Scientist: The target is a Fic family protein from Halorhabdus, with this sequence: MDTDDDLPTVEDVHTIHDEISETYDLKYPGVRDRFADEKVKQLLEKAREYDDDFRRAAVILRKLPSLHVFEDGNKRTAYLVVVEYLDRRNLEPAKSGEVVERVMRCRKRFSVEEIAEWLEDGSIDEDRLREE

The starting nanobody is: QVQLVESGGGLVQAGGSLRLSCAASRRTLISKVVAWFRQAPGKEREFVAKIIWALDHPTYGDSVKGRFTISRDNAEYLVYLQMDSLKPEDTAVYYCAASSSYNMGTRPEDYDYWGQGTQVTVSS

The predicted pose of the binder on its target:
Amino acid sequence: MDTDDDLPTVEDVHTIHDEISETYDLKYPGVRDRFADEKVKQLLEKAREYDDDFRRAAVILRKLPSLHVFEDGNKRTAYLVVVEYLDRRNLEPAKSGEVVERVMRCRKRFSVEEIAEWLEDGSIDEDRLREE
Amino acid sequence: QVQLVESGGGLVQAGGSLRLSCAASRRTLISKVVAWFRQAPGKEREFVAKIIWALDHPTYGDSVKGRFTISRDNAEYLVYLQMDSLKPEDTAVYYCAASSSYNMGTRPEDYDYWGQGTQVTVSS
């Protein structure tokens, strides 16, 4: 059973956030919640319970920003964590570019399954991507 | 064999413009972080610009900010460097580089794949 392969670690989340902090010159590059590492670990263990790479990626993408691990950059960090995970699985998100920002802003309007489908083949209900 | 190929270099007068292109032999080579570096004679390679592919987000070195633009063509798997308002100090060999990780983005050692370089010469 290949259940532990390539899933992101708490260290991966921090390493990617360091890159985001530098790239975007974040005003607040630090950790917001000193207990967040345990919450991240619990989320990653929850993701392992899914039997499909895109569903694992989707639960991380949807829920990790809401843990507020960092003062800034939580959404972009979560997206790159997911991209890194999928790459380790020899997969990639079906869509890229500006639509990614819109989906991340609206992620709570979609189920894990709907986000998984968007990651896998790009299908998503565009009416729910309204910025308002 | 050849993984990244730069093109578009040449001779241009100060104040002029050039557009460099970087092509990858496989899309996975440029799927994370892609950068341009340059090296003038007798100097170390200097960071010029980078783009995080998945986020389409550019970052620039201080000496080129406002004059250069990095961009990508997602359909053709190309990265561009548009260089405007060129100065003689921009004269260098320009290199396209790509990283297989998100570790760091501004030092040459952060990049795993390199092109052979293209010469840009800006005359006074």

Colleague: All structures and outcomes here are computed rather than measured, so real binding may differ.

Scientist: Numbering sequentially along each chain, what does Met104→Phe in the binder's CDR3 do?

Colleague: Predicted binding is about the same. Methionine rests against target Glu22, whereas phenylalanine trades that contact for a backbone hydrogen bond to target Glu19. The two may roughly balance, and the starting design remains the parent sequence.

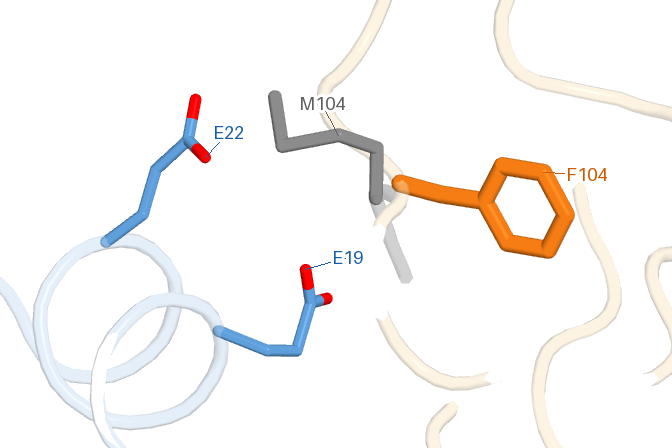
Met104→Phe, with the old side chain gray, the new one orange, and target Glu19 and Glu22 blue. These views use one predicted model apiece and draw its polar contacts as dashes; the text goes by what most predictions agree on, which may be fewer bonds.

Scientist: What about Ala54→Val in CDR2?

Colleague: It underperforms in silico and is dropped. Alanine nestles against Tyr79 and Val83 on a target helix, but the valine candidate has no reliably predicted placement. Its extra methyl groups may not fit there.

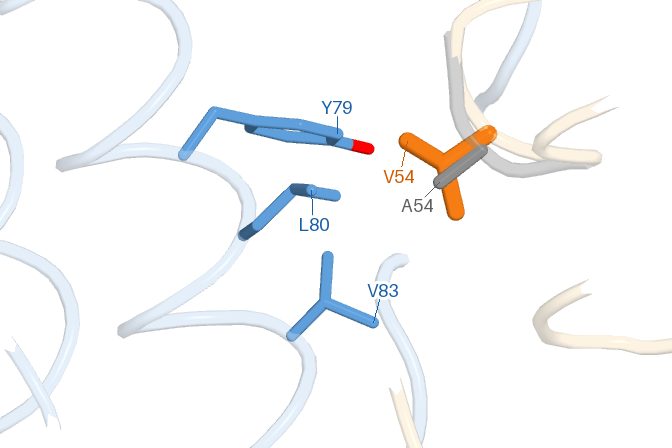
Ala54→Val laid onto the parent's pose, near target Tyr79, Leu80 and Val83.

Scientist: And Arg27→Gly in CDR1?

Colleague: This candidate performs on a par with the parent sequence in silico, so it is not kept. Arginine forms a salt bridge with target Glu92, while glycine makes no lasting contact. Elsewhere, binder His57 gains a hydrogen bond to the backbone of target Thr23, binder Lys50 loses its bond to that residue, and some packing disappears. The salt bridge seems dispensable.

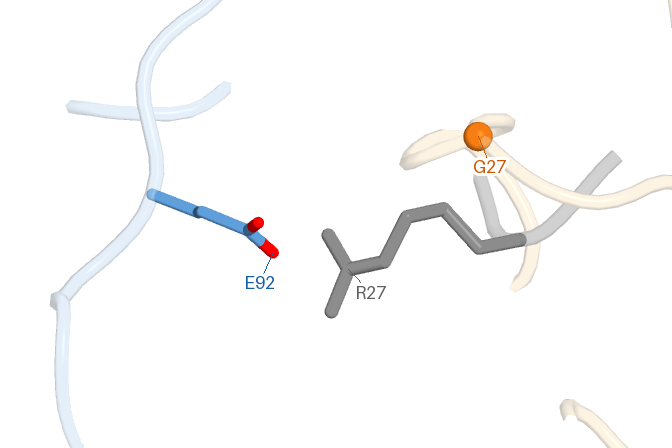
Arg27→Gly beside target Glu92.

Scientist: How does Asn103→Phe in CDR3 fare?

Colleague: Predicted binding is essentially unchanged, and the parent sequence stays. Both side chains only graze target Glu19, so the ring finds nothing new to hold. Binder Lys50 loses its polar links to target Glu19 and Thr23, and binder Ile52 leaves target Leu80, with no evident net cost.

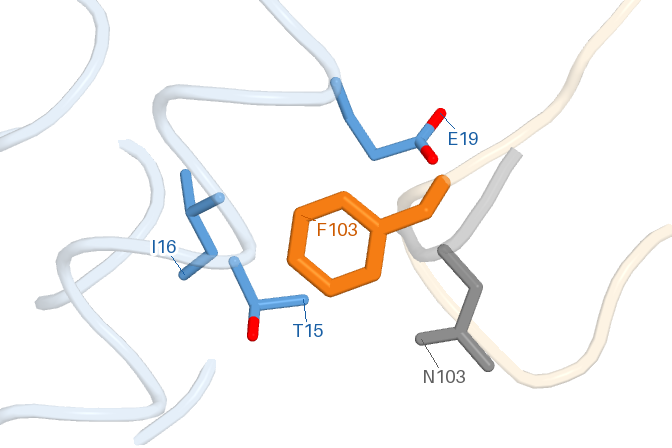
Asn103→Phe with target Thr15, Ile16 and Glu19.

Scientist: What happens with Leu55→Ile in CDR2?

Colleague: The edit is predicted to diminish binding, so it is set aside. Leucine lies against target Tyr24, Tyr79 and Leu80, whereas isoleucine yields no convincing complex. They are alike in size and hydrophobicity, which suggests that branching next to the backbone suits this site poorly.

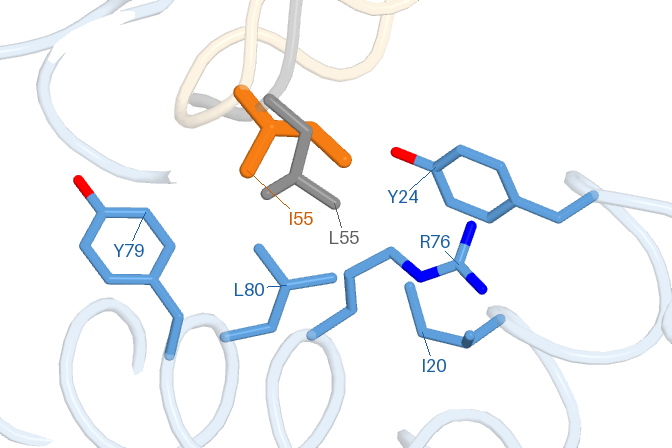
Leu55→Ile among target Ile20, Tyr24, Arg76, Tyr79 and Leu80.

Scientist: And Ile52→Asp, in the same loop?

Colleague: Predicted binding is weaker, and isoleucine stays. It touches target Thr23 and Leu80, but with aspartate the binder's position becomes uncertain. Putting a carboxylate against leucine probably strips away water without offering a compensating charge.

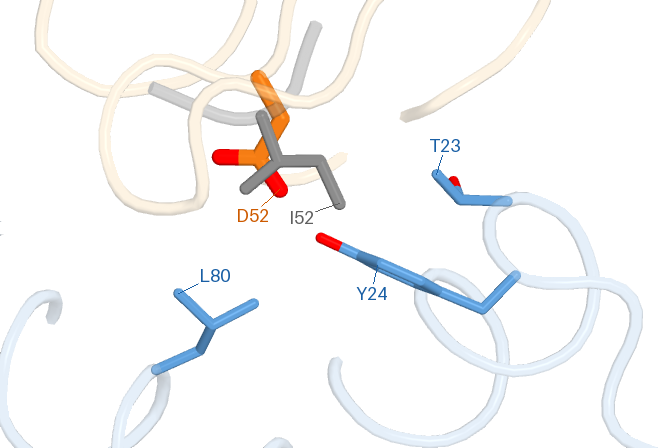
Ile52→Asp near target Thr23, Tyr24 and Leu80.

Scientist: What does Met104→Tyr do in CDR3?

Colleague: It underperforms the parent sequence in silico and is discarded. Methionine contacts target Glu22, while the tyrosine candidate cannot be placed with confidence. Since phenylalanine is tolerated, the added hydroxyl is the likely difficulty, though the contacts don't show why.

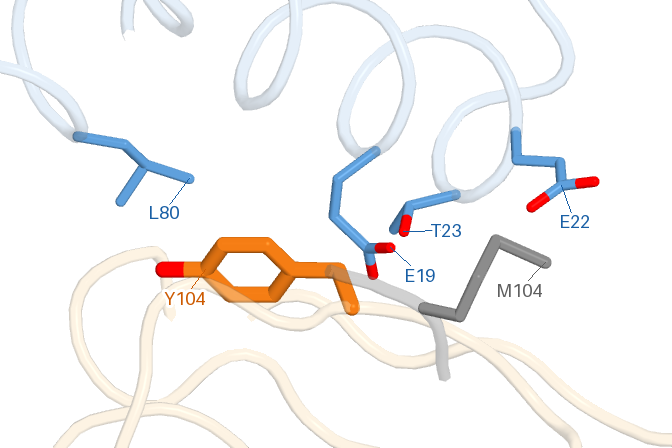
Met104→Tyr laid onto the parent's pose, with target Glu19, Glu22, Thr23 and Leu80.

Scientist: How about Ile52→Tyr in CDR2?

Colleague: This edit is predicted to diminish binding and is not carried forward. Isoleucine's fit against target Thr23 and Leu80 gives way to an unresolved arrangement. Together with the aspartate result, that suggests a preference here for a moderately sized, nonpolar side chain.

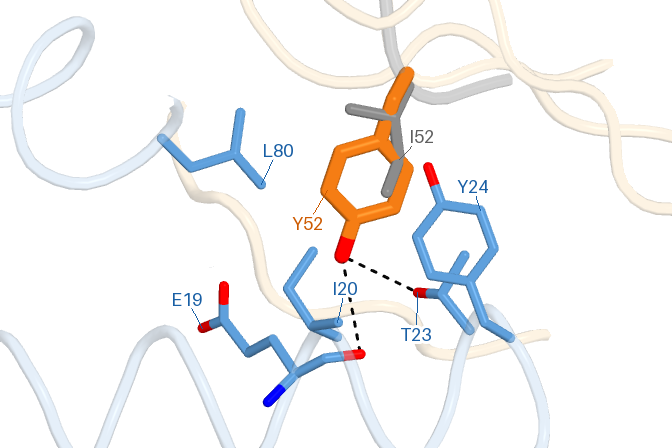
Ile52→Tyr with target Glu19, Ile20, Thr23, Tyr24 and Leu80.

Scientist: And Lys32→Ile in CDR1?

Colleague: Predicted binding is weaker, so lysine remains. It makes salt bridges with target Glu84 and Asp87, which isoleucine cannot form, and no dependable complex emerges after the edit. This acidic patch appears to favor a positive partner.

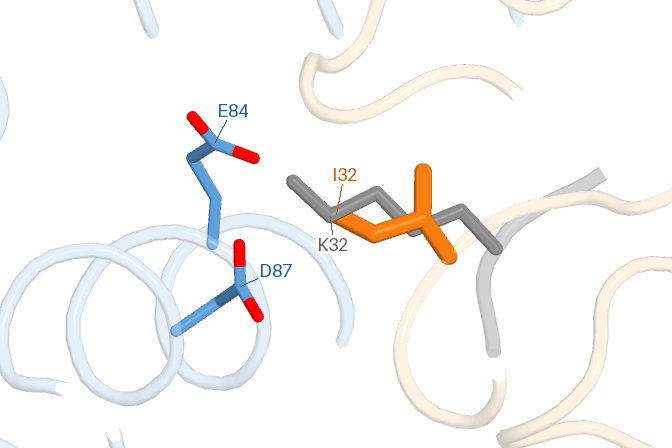
Lys32→Ile beside target Glu84 and Asp87.

Scientist: What comes of Leu55→Phe in CDR2?

Colleague: It outperforms in silico and becomes the parent sequence. Phenylalanine keeps leucine's contacts with target Tyr79 and Leu80, gives up Tyr24, and reaches Arg76 and Val100. A broad, flat ring plausibly fills this largely hydrophobic surface better than leucine or isoleucine.

The surroundings adjust too. Binder Ala54 gains a hydrogen bond to target Gly97, backbone to backbone, while binder Tyr102 meets target Val83 and binder Met104 meets target Ile20. Target Glu19 loses its salt bridge with binder Lys50 and its contact with binder Tyr102, and binder Ile52 comes away from target Leu80.

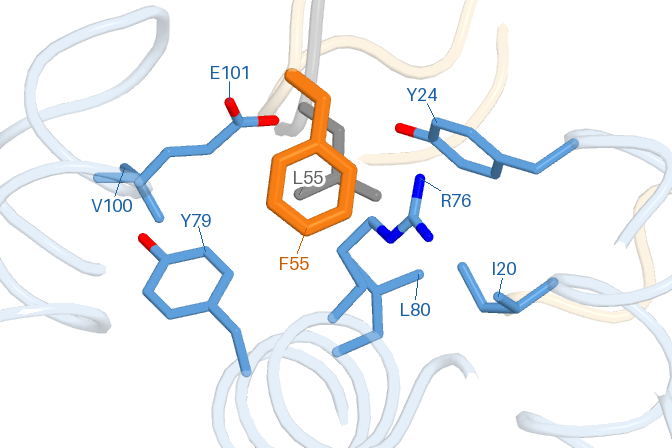
Leu55→Phe among target Tyr24, Arg76, Tyr79, Leu80 and Val100.

Scientist: What about Tyr102→Lys in CDR3?

Colleague: Predicted binding is far stronger, and the edit joins Phe55 in the parent sequence. Tyrosine leans on target Leu80 and Val83. Lysine instead lies along target Thr15, Ile16 and Glu84 and forms a salt bridge with Asp12. A long hydrocarbon stem with a charged tip can both pack and pair, which seems to outweigh the nearby positive charge of target Arg88.

Binder Ser31 also gains a hydrogen bond to target Glu92, and binder Lys50 and Ser101 settle against target Thr23 and Leu80, respectively. Binder Lys32 gives up its salt bridge with target Glu84.

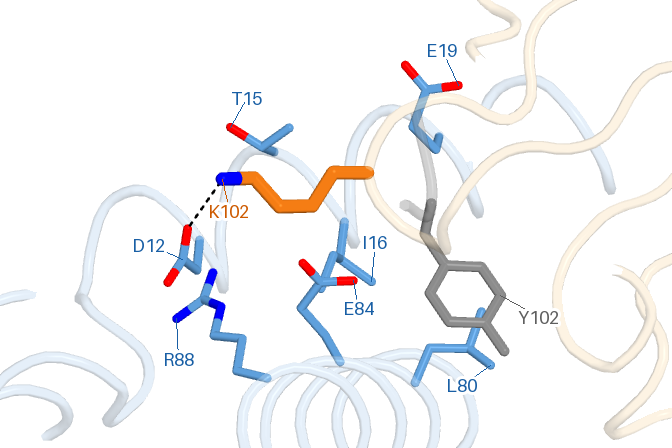
Tyr102→Lys with target Asp12, Thr15, Ile16, Leu80, Glu84 and Arg88.

Scientist: And Thr106→Ile, further along CDR3?

Colleague: It makes no appreciable difference to predicted binding and is not adopted. Neither residue keeps in contact with the target, so the added hydrophobic surface presumably has no partner.

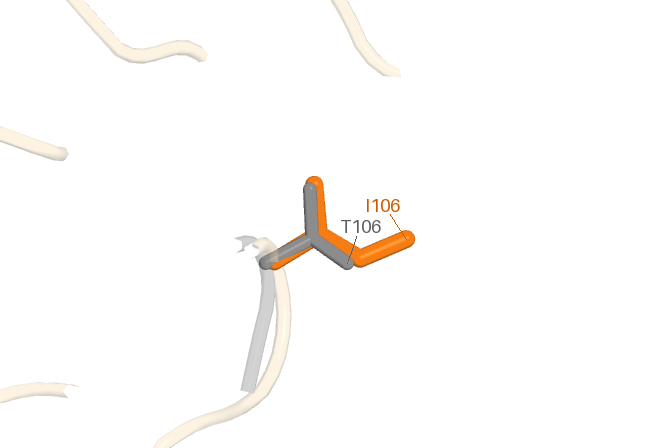
Thr106→Ile, with no target residue close enough to draw.

Scientist: How does Met104→Ile fare in that loop?

Colleague: It underperforms by a wide margin in silico, so methionine stays. In this parent sequence, Met104 has a backbone hydrogen bond to target Glu19 and lies against Glu19, Ile20 and Leu80. Isoleucine retains only the packing against Glu19. The bridge from binder Lys32 to target Glu84 returns, but binder Ser31 and Ser101 lose target Glu92 and Leu80. Isoleucine probably lacks the reach, although the earlier tyrosine result suggests that length alone is not enough.

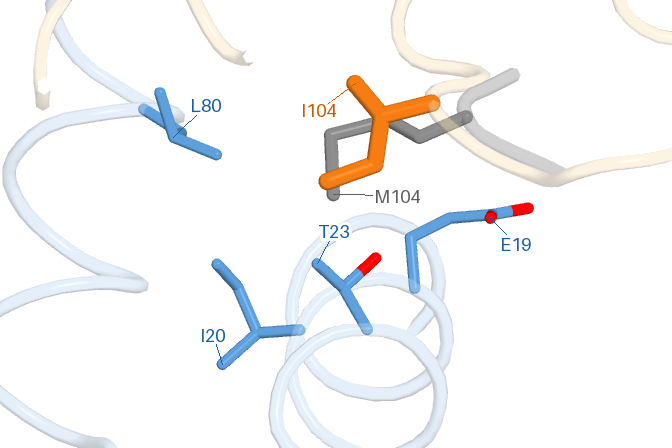
Met104→Ile near target Glu19, Ile20, Thr23 and Leu80.

Scientist: What about Asn103→Val, next door?

Colleague: Predicted binding is much weaker, and the edit is dropped. Asparagine only brushes target Glu19, whereas valine presses against Ile16 and Leu80, and binder Lys32 gains target Val83 and Glu84. However, binder Ser31, Ser101 and Lys102 lose their respective contacts with target Glu92, Leu80 and Glu84. Phenylalanine, tolerated in the starting design, hardly engages the target, so the cost here may come from valine drawing the loop into a different arrangement.

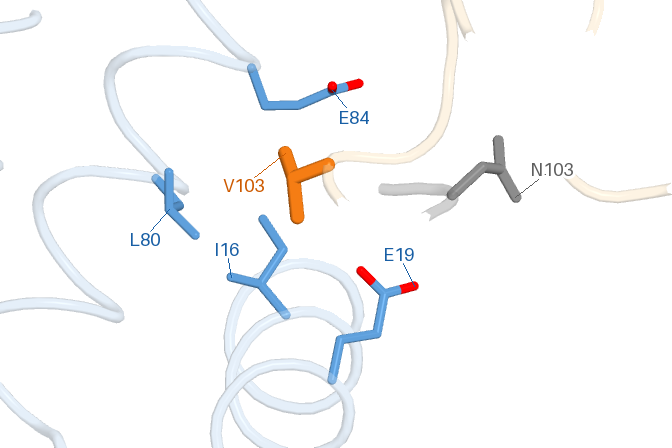
Asn103→Val, with the old binder laid onto the new pose, near target Ile16, Glu19, Leu80 and Glu84.

Scientist: And Ala54→Ser in CDR2?

Colleague: That is predicted to diminish binding sharply, so alanine is retained. It sits against target Tyr79 while its backbone bonds to that of Gly97, and serine leaves no trustworthy placement. With valine also unfavorable, the site appears to need something both small and nonpolar.

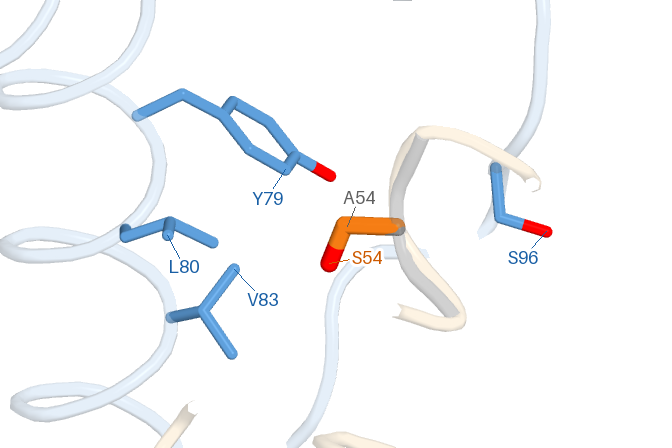
Ala54→Ser with target Tyr79, Leu80, Val83 and Ser96.

Scientist: What does Ser100→Asn do in CDR3?

Colleague: The candidate roughly ties with the parent sequence in silico and does not replace it. Either residue merely skims target Glu84, so this swap of polar side chains seems peripheral.

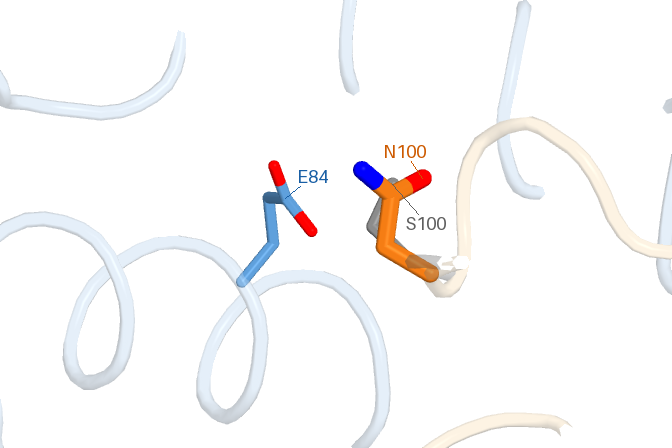
Ser100→Asn beside target Glu84.

Scientist: And Ser101→Val, beside it?

Colleague: The edit is predicted to boost binding and enters the parent sequence. Both residues touch target Leu80, but valine offers methyl groups in place of a hydroxyl, probably a better match for leucine. In CDR1, binder Ile30 now meets target Glu92, and binder Ser31 exchanges its hydrogen bond to Glu92 for packing against target Asp87. Binder Lys32 loses its packing against Asp87 but keeps the salt bridge.

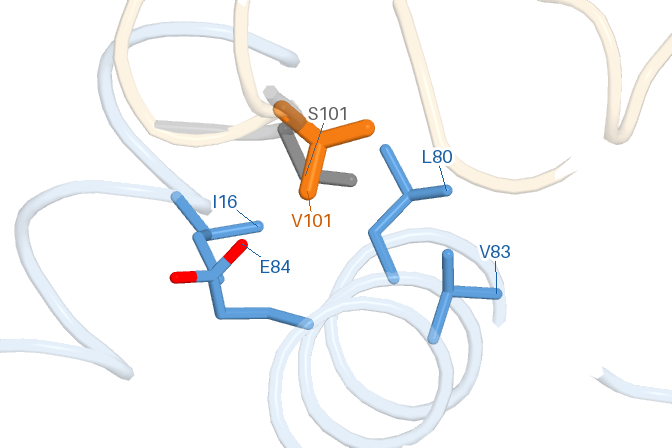
Ser101→Val among target Ile16, Leu80, Val83 and Glu84.

Scientist: How about His57→Asn in CDR2?

Colleague: It underperforms heavily in silico, and histidine stays. Both side chains contact target Tyr24. Binder Ile52 and Phe55 gain contacts with target Thr23 and Tyr24, respectively, while binder Lys50 loses its packing against Thr23 and binder framework Arg72 loses a hydrogen bond to target Ser96. The histidine ring may help orient the binder, but these shifts don't fully explain so large a drop.

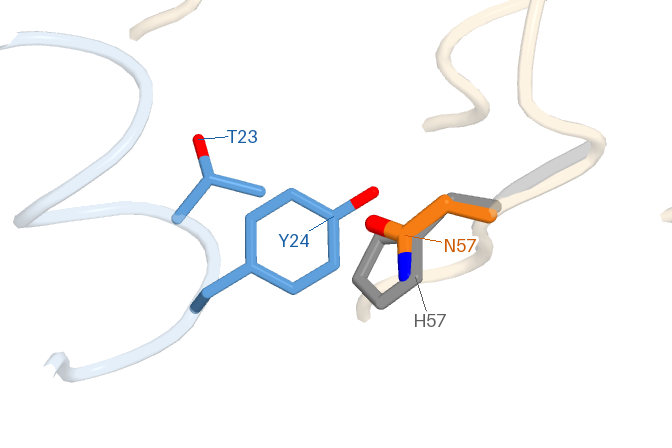
His57→Asn near target Thr23 and Tyr24.

Scientist: Which design is best overall?

Colleague: The one carrying Leu55→Phe, Tyr102→Lys and Ser101→Val. Its predicted binding is far stronger than the starting design's, and its interface is modelled with confidence.

Its sequence is: QVQLVESGGGLVQAGGSLRLSCAASRRTLISKVVAWFRQAPGKEREFVAKIIWAFDHPTYGDSVKGRFTISRDNAEYLVYLQMDSLKPEDTAVYYCAASSVKNMGTRPEDYDYWGQGTQVTVSS

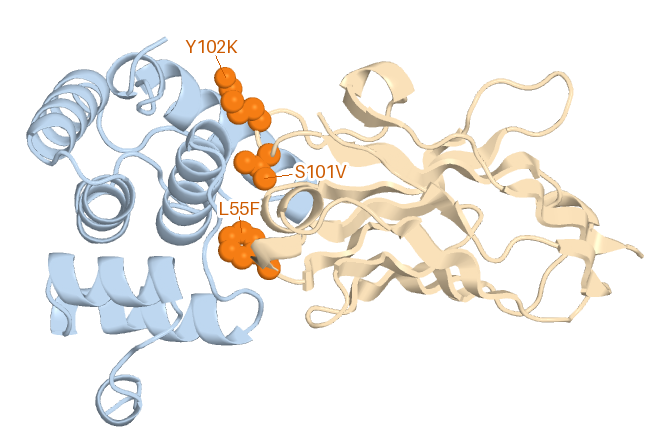
The whole final complex, with the target pale blue, the binder pale orange, and the side chains that differ from the start as orange spheres.

Scientist: So what does this target want from a binder?

Colleague: The predictions favor closely fitted nonpolar side chains around target Tyr79 and Leu80. On the binder, that means a tiny alanine at 54, an aromatic ring at 55, valine at 101 and a long, flexible methionine at 104. They also favor positive charges facing the surrounding acids, with binder Lys102 paired to target Asp12 and binder Lys32 to target Asp87. Binder His57 is worth keeping against target Tyr24. Hydrogen bonds complete the modelled interface, including binder Lys50 to target Thr23 and binder framework Arg72 and Asn74 to target Ser96.

The predictions disfavor added bulk or polarity at binder position 54, aspartate or tyrosine at 52, isoleucine at 32, 55 or 104, tyrosine at 104, asparagine at 57 and valine at 103. The edits tried at 27, 100 and 106 matter little. Extra hydrophobicity appears to help only where its shape fits the target and suits the neighboring residues.